The target is a putative adenine methyltransferase from Rhodoferax antarcticus.

Target sequence: MQASESPSSTSTQNQPAALVNQAPEAIKKAALSTTRRHAECIATAAKRLSDLREAWLNPPEWTHRVPEVVPLGMTTSPYPDRIEPRPGIREADFKALQKRTLTNLYNLRPAWLTMAHQQLDLAVANAYGWADYSPAMPDDEVLKRLLAMNLAHSVTISGQLEPQKP

Starting binder: NEFLTIYLFAFFALHYFFGEDEEEEKDPELLEALKGEMKNAKKFFGDEMDDIEVGDDEESFKKFFDFMTKKLEEKVKQ

A model of the two together, with the target as the first chain:
Amino acid sequence: MQASESPSSTSTQNQPAALVNQAPEAIKKAALSTTRRHAECIATAAKRLSDLREAWLNPPEWTHRVPEVVPLGMTTSPYPDRIEPRPGIREADFKALQKRTLTNLYNLRPAWLTMAHQQLDLAVANAYGWADYSPAMPDDEVLKRLLAMNLAHSVTISGQLEPQKP
Amino acid sequence: NEFLTIYLFAFFALHYFFGEDEEEEKDPELLEALKGEMKNAKKFFGDEMDDIEVGDDEESFKKFFDFMTKKLEEKVKQ
């Protein structure tokens, strides 16, 4: 049984026998490489959403970073900086900052938040292979599909295409 | 809708990290993104997640996976 890598020459579509000769490890390796590309795209979209949320929650005009404790034997803290109101912040700005909460952000739901969520959701849906997904798909349908896939995944992952398993 | 992204992303990331045993290294950027969304999930779900620590150990992720699975099942049943 061949257990070798799946060469990129799977693009040599004139060779049906090459597809038959692919070992399960080669199929898994190709699938993992594709999943890694999706994971990178998803991580990028997630970081963008996180950065945009952070900028709204902790606007740089009202906040500053405060270093955490540096443990013995280190030159910098391994912990993230704390975010605190700037010294001398005006009272009106401090009160506005106190309202910059996650709950208030999601009640407000500005367009940039909606777009960042949509881009992350699209990246995940693409990784799942949902070619028919769009932001217009009802949430209930998305959640039902996700649940069905998770149930099938937990049952079929170990047996996914046993001899021809991807 | 505020939870849709958490469901989609968390399940993808958790399946990515805890799927079939794979010797290849995991994407560190995705790991950091997963930890970030676990923190956000704690804000959204509040006290329901008090017992789930945000960490990069398998126990933390497994507890989060089990929690999210329950919430997904509850949500779909409605």

All structures and outcomes described here were computed, and none was confirmed by experiment.

The first design changed binder asparagine 1 to leucine and glutamate 25 to asparagine. Asn1 had made a backbone hydrogen bond to target Asp139, while Glu25 only grazed target Arg36. The design ranked lower, so the starting binder remained the current lead. Leu1 lay against target Tyr106 instead, and binder Glu24 lost its salt bridge to Arg36. Giving up these polar links probably outweighed the new hydrophobic contact.

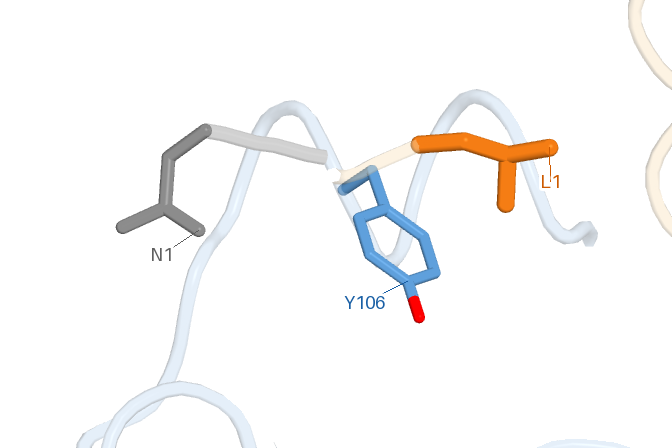
Asparagine 1 to leucine near target Tyr106, with the old side chain gray, the new one orange and target residues blue. Throughout, dashed lines are the polar contacts of just the one model drawn; a bond that most other predictions lack is treated as absent in the text.

Next came binder phenylalanine 12 to proline and glutamate 73 to asparagine. Phe12, in the first helix, had nestled among target Ala39, Ile42, Ala127 and Tyr128, and Glu73 had rested on target Leu147. The pair was predicted to impair binding severely and was dropped. No reliable binding arrangement emerged. Proline removes the aromatic ring and disrupts helices, making it the likelier cause.

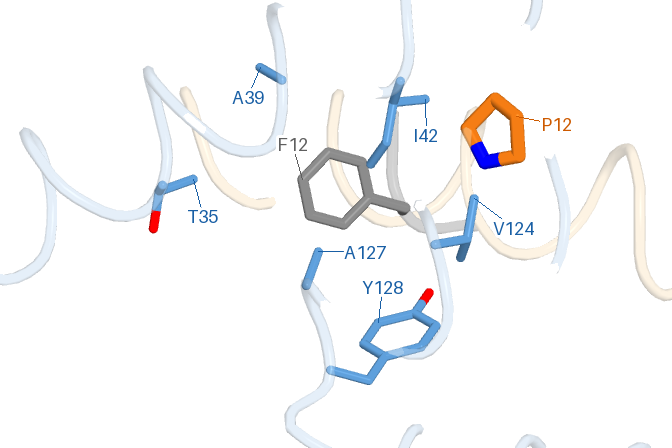
Phenylalanine 12 to proline, overlaid on the earlier pose beside target Ala39, Ile42, Ala127 and Tyr128.

Binder phenylalanine 9 to leucine was combined with glutamate 20 to arginine. Phe9 had contacted target Ile42, Ala46 and Leu120, whereas Glu20 sat in a loop without a regular partner. This design ranked far lower and was discarded. Its placement on the target was also uncertain. Leucine may have underfilled the hydrophobic patch, although the charge reversal could have contributed.

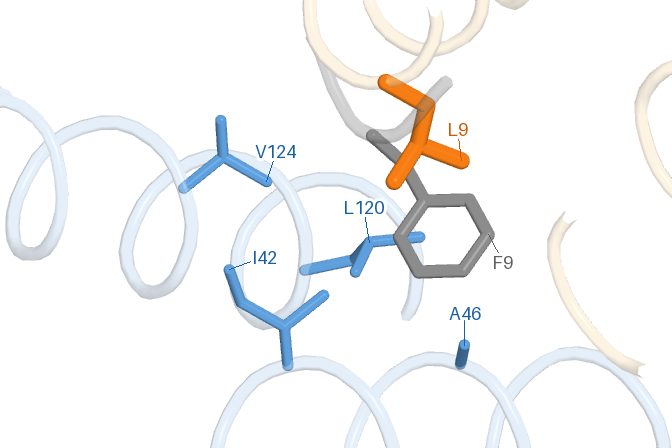
Phenylalanine 9 to leucine, with target Ile42, Ala46, Leu120 and Val124.

Another design changed binder glutamate 2 to phenylalanine and isoleucine 6 to phenylalanine. Glu2 had leaned on target Tyr106, and Ile6 had no consistent target contact. The mutations were predicted to boost binding greatly, and both entered the current lead. Phe2 stayed against Tyr106, and binder Asn1 gained a hydrogen bond to target Asp139. An aromatic ring plausibly suited the tyrosine better than a carboxylate did. Phe6 found no lasting partner, but an indirect contribution could not be excluded.

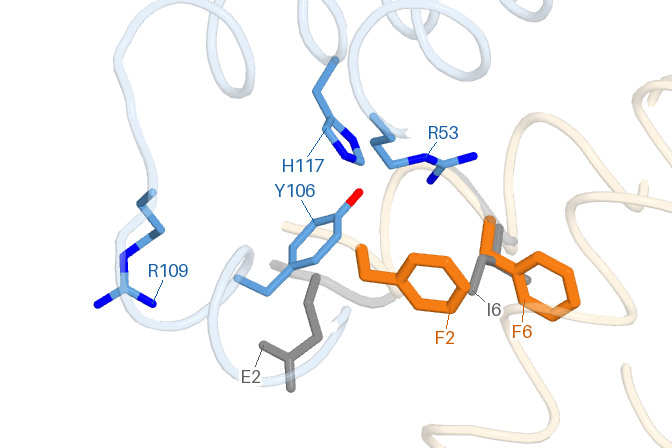
Glutamate 2 to phenylalanine and isoleucine 6 to phenylalanine, with target Arg53, Tyr106, Arg109 and His117.

On that background, binder tyrosine 7 to leucine was paired with tyrosine 16 to phenylalanine. Tyr7 had covered target Leu143, and Tyr16 had met target Thr35 and Ala39. Predicted binding diminished sharply, leaving the current lead in place. Phe16 kept its partners, but Leu7 only brushed target Leu143 and Leu146, and binder Phe11 lost Leu146. The shorter side chain at position 7 may have loosened this packing, though the missing hydroxyl at 16 might also have mattered.

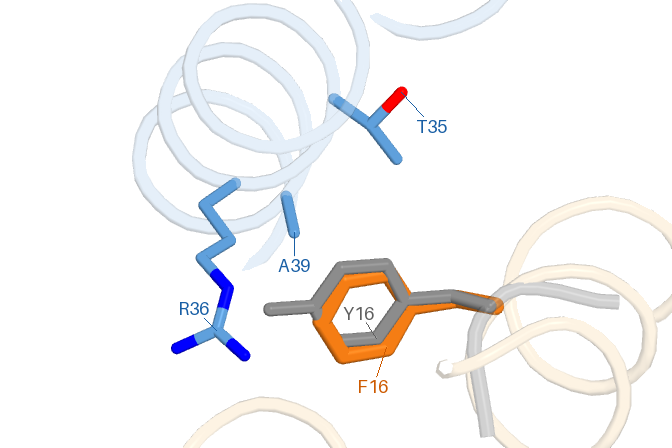
Tyrosine 16 to phenylalanine, beside target Thr35, Arg36 and Ala39.

Binder phenylalanine 2 to tyrosine was then tried with glutamate 20 to aspartate. Phe2 had rested on target Tyr106, and Glu20 had no steady partner. The design ranked about level with the current lead, which was retained. Tyr2 kept the same contact and Asp20 made none, suggesting that either ring could serve at position 2.

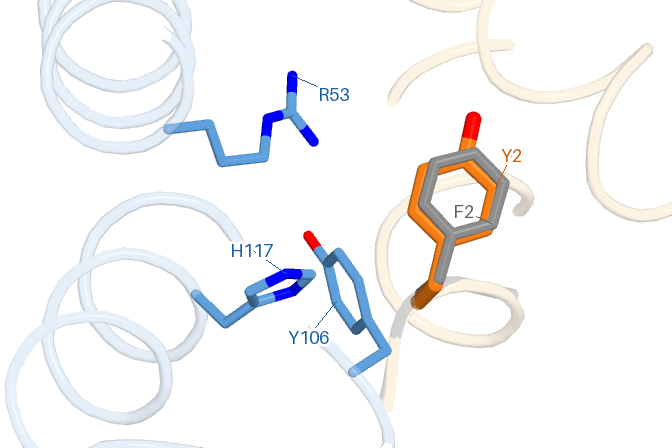
Phenylalanine 2 to tyrosine, with target Arg53, Tyr106 and His117.

Phenylalanine 2 to tyrosine appeared again, now with binder lysine 43 to arginine. Phe2 had touched target Tyr106, while Lys43, in the second helix, had lain against target Leu102. This combination was predicted to destabilize the complex markedly and was rejected. Tyr2 still met Tyr106, but Arg43 hardly reached Leu102, and binder Asn1 lost its hydrogen bond to target Asp139. Because Tyr2 had just been tolerated, suspicion fell on arginine, whose broad charged tip may have fitted poorly beside the leucine.

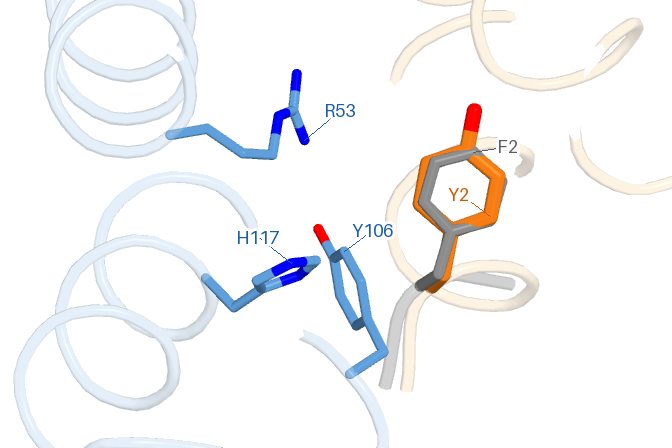
Phenylalanine 2 to tyrosine, near target Tyr106 and His117.

The following design carried binder glutamate 25 to histidine and phenylalanine 44 to histidine. Glu25 had no regular contact in the current lead, and Phe44 had packed against target Leu102. It ranked much lower and was set aside. Neither histidine engaged the target, and binder Asn40 also lost Leu102. A smaller, more polar ring at 44 was probably a poor match for that leucine.

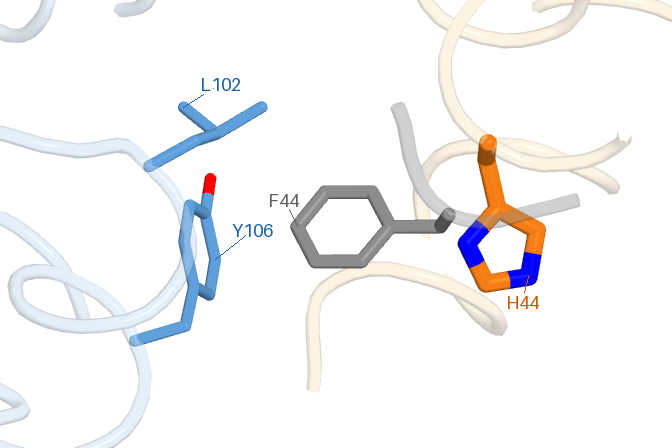
Phenylalanine 44 to histidine, with target Leu102 and Tyr106.

Binder glutamate 23 to aspartate came with glutamate 37 to arginine. Glu23 had lacked a stable partner, whereas Glu37 had formed a salt bridge with target Arg53. The pair was predicted to impair binding substantially and was not kept. Neither new residue held a target contact, and the binder shifted, loosening its hold on target Ala43, Leu102 and Leu146. Replacing attraction to Arg53 with a like charge was the most plausible explanation.

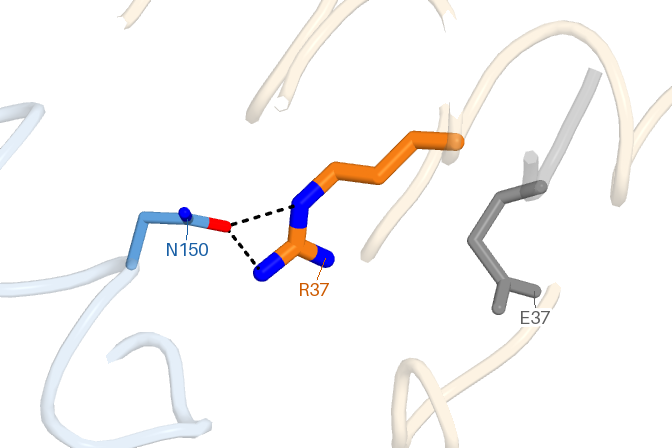
Glutamate 37 to arginine, with the old binder overlaid on the new pose and target Asn150 shown.

Binder threonine 5 to histidine was tested alongside tyrosine 16 to valine. Thr5 had hydrogen-bonded to target His117 and Asp121 and touched Leu120, while Tyr16 had contacted target Thr35 and Ala39. The complex was predicted to be much less stable, so the current lead stood. His5 bonded to Asp121 but no longer to His117, Val16 lost its partners, and the binder moved. Histidine may have been too bulky for its site, and valine too short to reach.

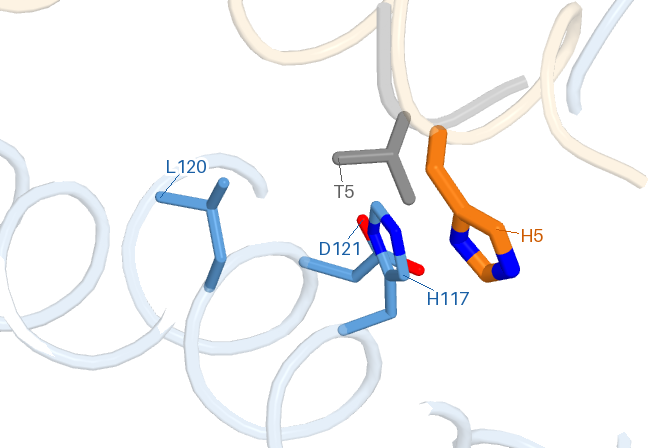
Threonine 5 to histidine, among target His117, Leu120 and Asp121.

The next mutations were binder leucine 8 to lysine and phenylalanine 11 to glutamine. Leu8 had sat among target Asp121, Val124, Tyr128, Trp130 and Val142, and Phe11 against target Leu146 and Asn150. The design ranked far below the current lead and was abandoned. Lys8 formed a salt bridge with Asp121, and Gln11 bonded to the Leu146 backbone, but position 8 lost its packing with Trp130 and Val142. The new polar bonds apparently could not repay the cost of putting a charge in a largely hydrophobic pocket.

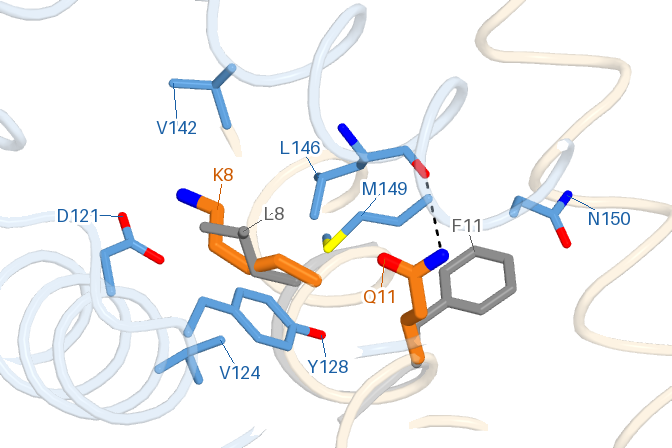
Leucine 8 to lysine and phenylalanine 11 to glutamine, with target Asp121, Val124, Val142 and Leu146.

Binder leucine 8 to glutamate, at that same pocket, was combined with glutamate 23 to aspartate, at a loop position without steady contacts. These mutations were predicted to diminish binding considerably and were also dropped. Glu8 placed its negative charge near target Asp121 and, like lysine, lost target Trp130 and Val142. Together, the two designs suggested that this pocket preferred a nonpolar residue to either charge.

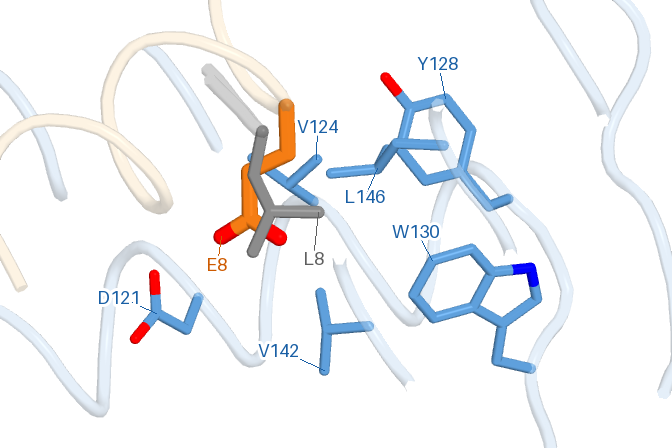
Leucine 8 to glutamate, with target Asp121, Val124, Trp130 and Val142.

A further design changed binder phenylalanine 11 to asparagine and histidine 15 to tryptophan. Phe11 had contacted target Leu146 and Asn150, while His15 only skimmed target Asn150 and His153. It ranked higher and became the current lead. Asn11 kept Leu146 and hydrogen-bonded to Asn150, Trp15 settled against target Thr35, and binder Phe18 reached target Ile157. Both the amide pairing and the larger ring could have helped, and their effects were not separated.

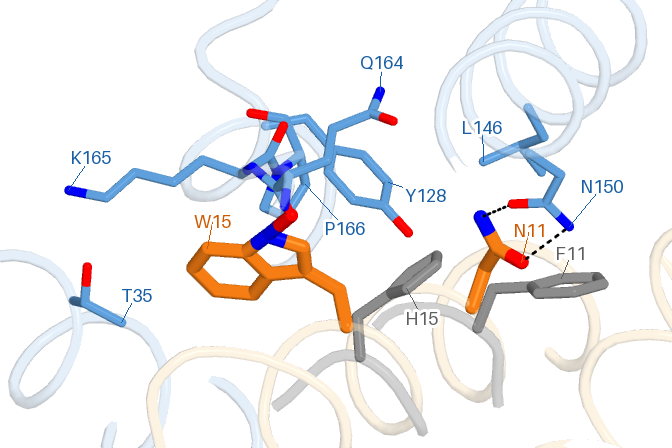
Histidine 15 to tryptophan and phenylalanine 11 to asparagine, with target Thr35, Tyr128, Leu146 and Asn150.

From there, binder phenylalanine 2 to tyrosine was joined by leucine 72 to phenylalanine. Phe2 had met target Tyr106, and Leu72, in the third helix, had spanned target Leu143, Leu146 and Leu147. The pair was predicted to destabilize the complex strongly and was not adopted. The binder shifted, with Tyr2 adding target His117 but Phe72 keeping only Leu143. Given the earlier tolerance of Tyr2, the likelier problem was a rigid ring that fitted poorly among the leucines.

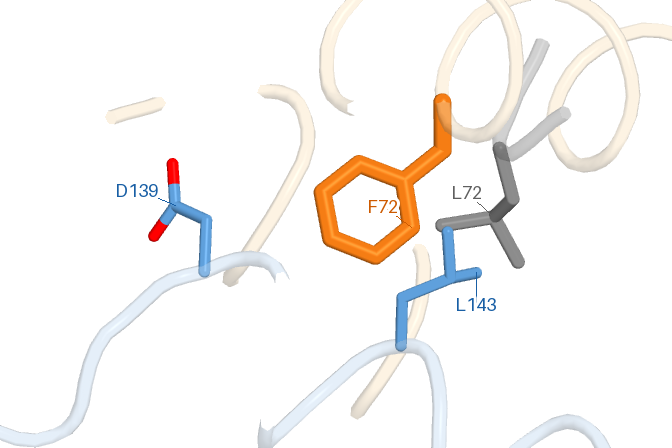
Leucine 72 to phenylalanine, with the old binder overlaid on the new pose near target Asp139 and Leu143.

Binder leucine 30 to threonine was paired with phenylalanine 44 to tyrosine. Leu30 had rested on target Ala43, and Phe44 on target Leu102. The design ranked much lower, and the current lead was unchanged. Thr30 made only glancing contact with target Ala39 and Ala43, while Tyr44 and binder Lys43 both lost Leu102. Each mutation added polarity against a nonpolar surface, so either could have been responsible.

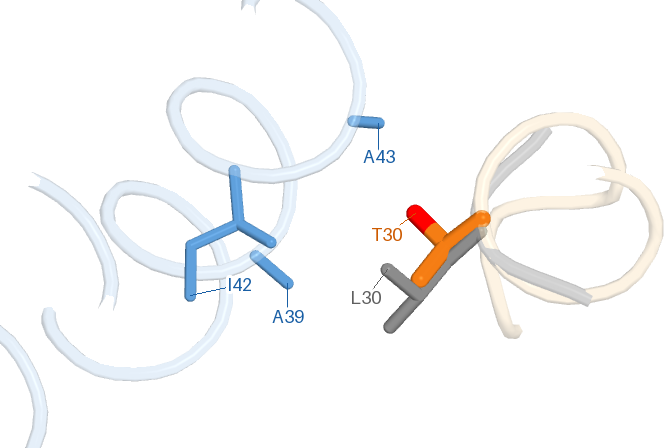
Leucine 30 to threonine, beside target Ala39, Ile42 and Ala43.

The best design overall carried glutamate 2 to phenylalanine, isoleucine 6 to phenylalanine, phenylalanine 11 to asparagine and histidine 15 to tryptophan. It ranked far higher than the start, with a confidently predicted interface.

Final binder: NFFLTFYLFANFALWYFFGEDEEEEKDPELLEALKGEMKNAKKFFGDEMDDIEVGDDEESFKKFFDFMTKKLEEKVKQ

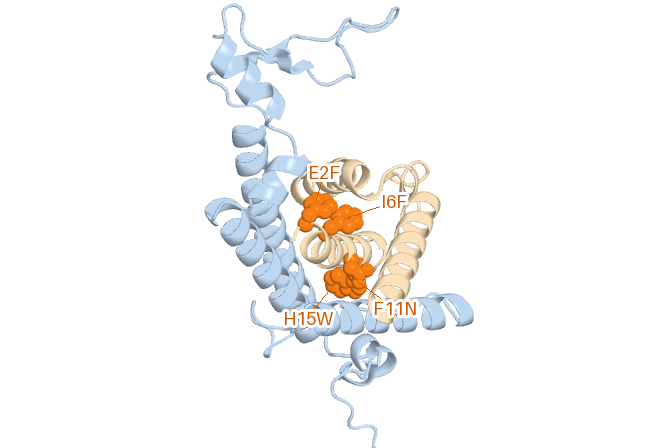
The final complex, with the target pale blue, the binder pale orange and the mutated side chains as orange spheres.

Although mutations always came in pairs, the predictions favored a consistent pattern. The binder's first helix carried most of the interface, with an aromatic ring at 2 against target Tyr106, Tyr7 on target Leu143, Leu8 in the pocket around target Val124 and Trp130, and Phe9 and Phe12 around target Ile42. Large rings at 15 and 16 suited target Thr35. The other helices supplied Leu30 for target Ala43, Lys43 and Phe44 for target Leu102, and Leu72 for the leucines around target Leu146.

Polar residues were favored where they had matching partners: binder Thr5 with target His117 and Asp121, Asn11 with target Asn150, and Glu24 and Glu37 with target Arg36 and Arg53. The predictions argued against proline in the first helix, charge at 8, a positive residue at 37, more polar rings at 44, extra bulk at 5, 43 or 72, and shrinking the side chains that covered hydrophobic patches.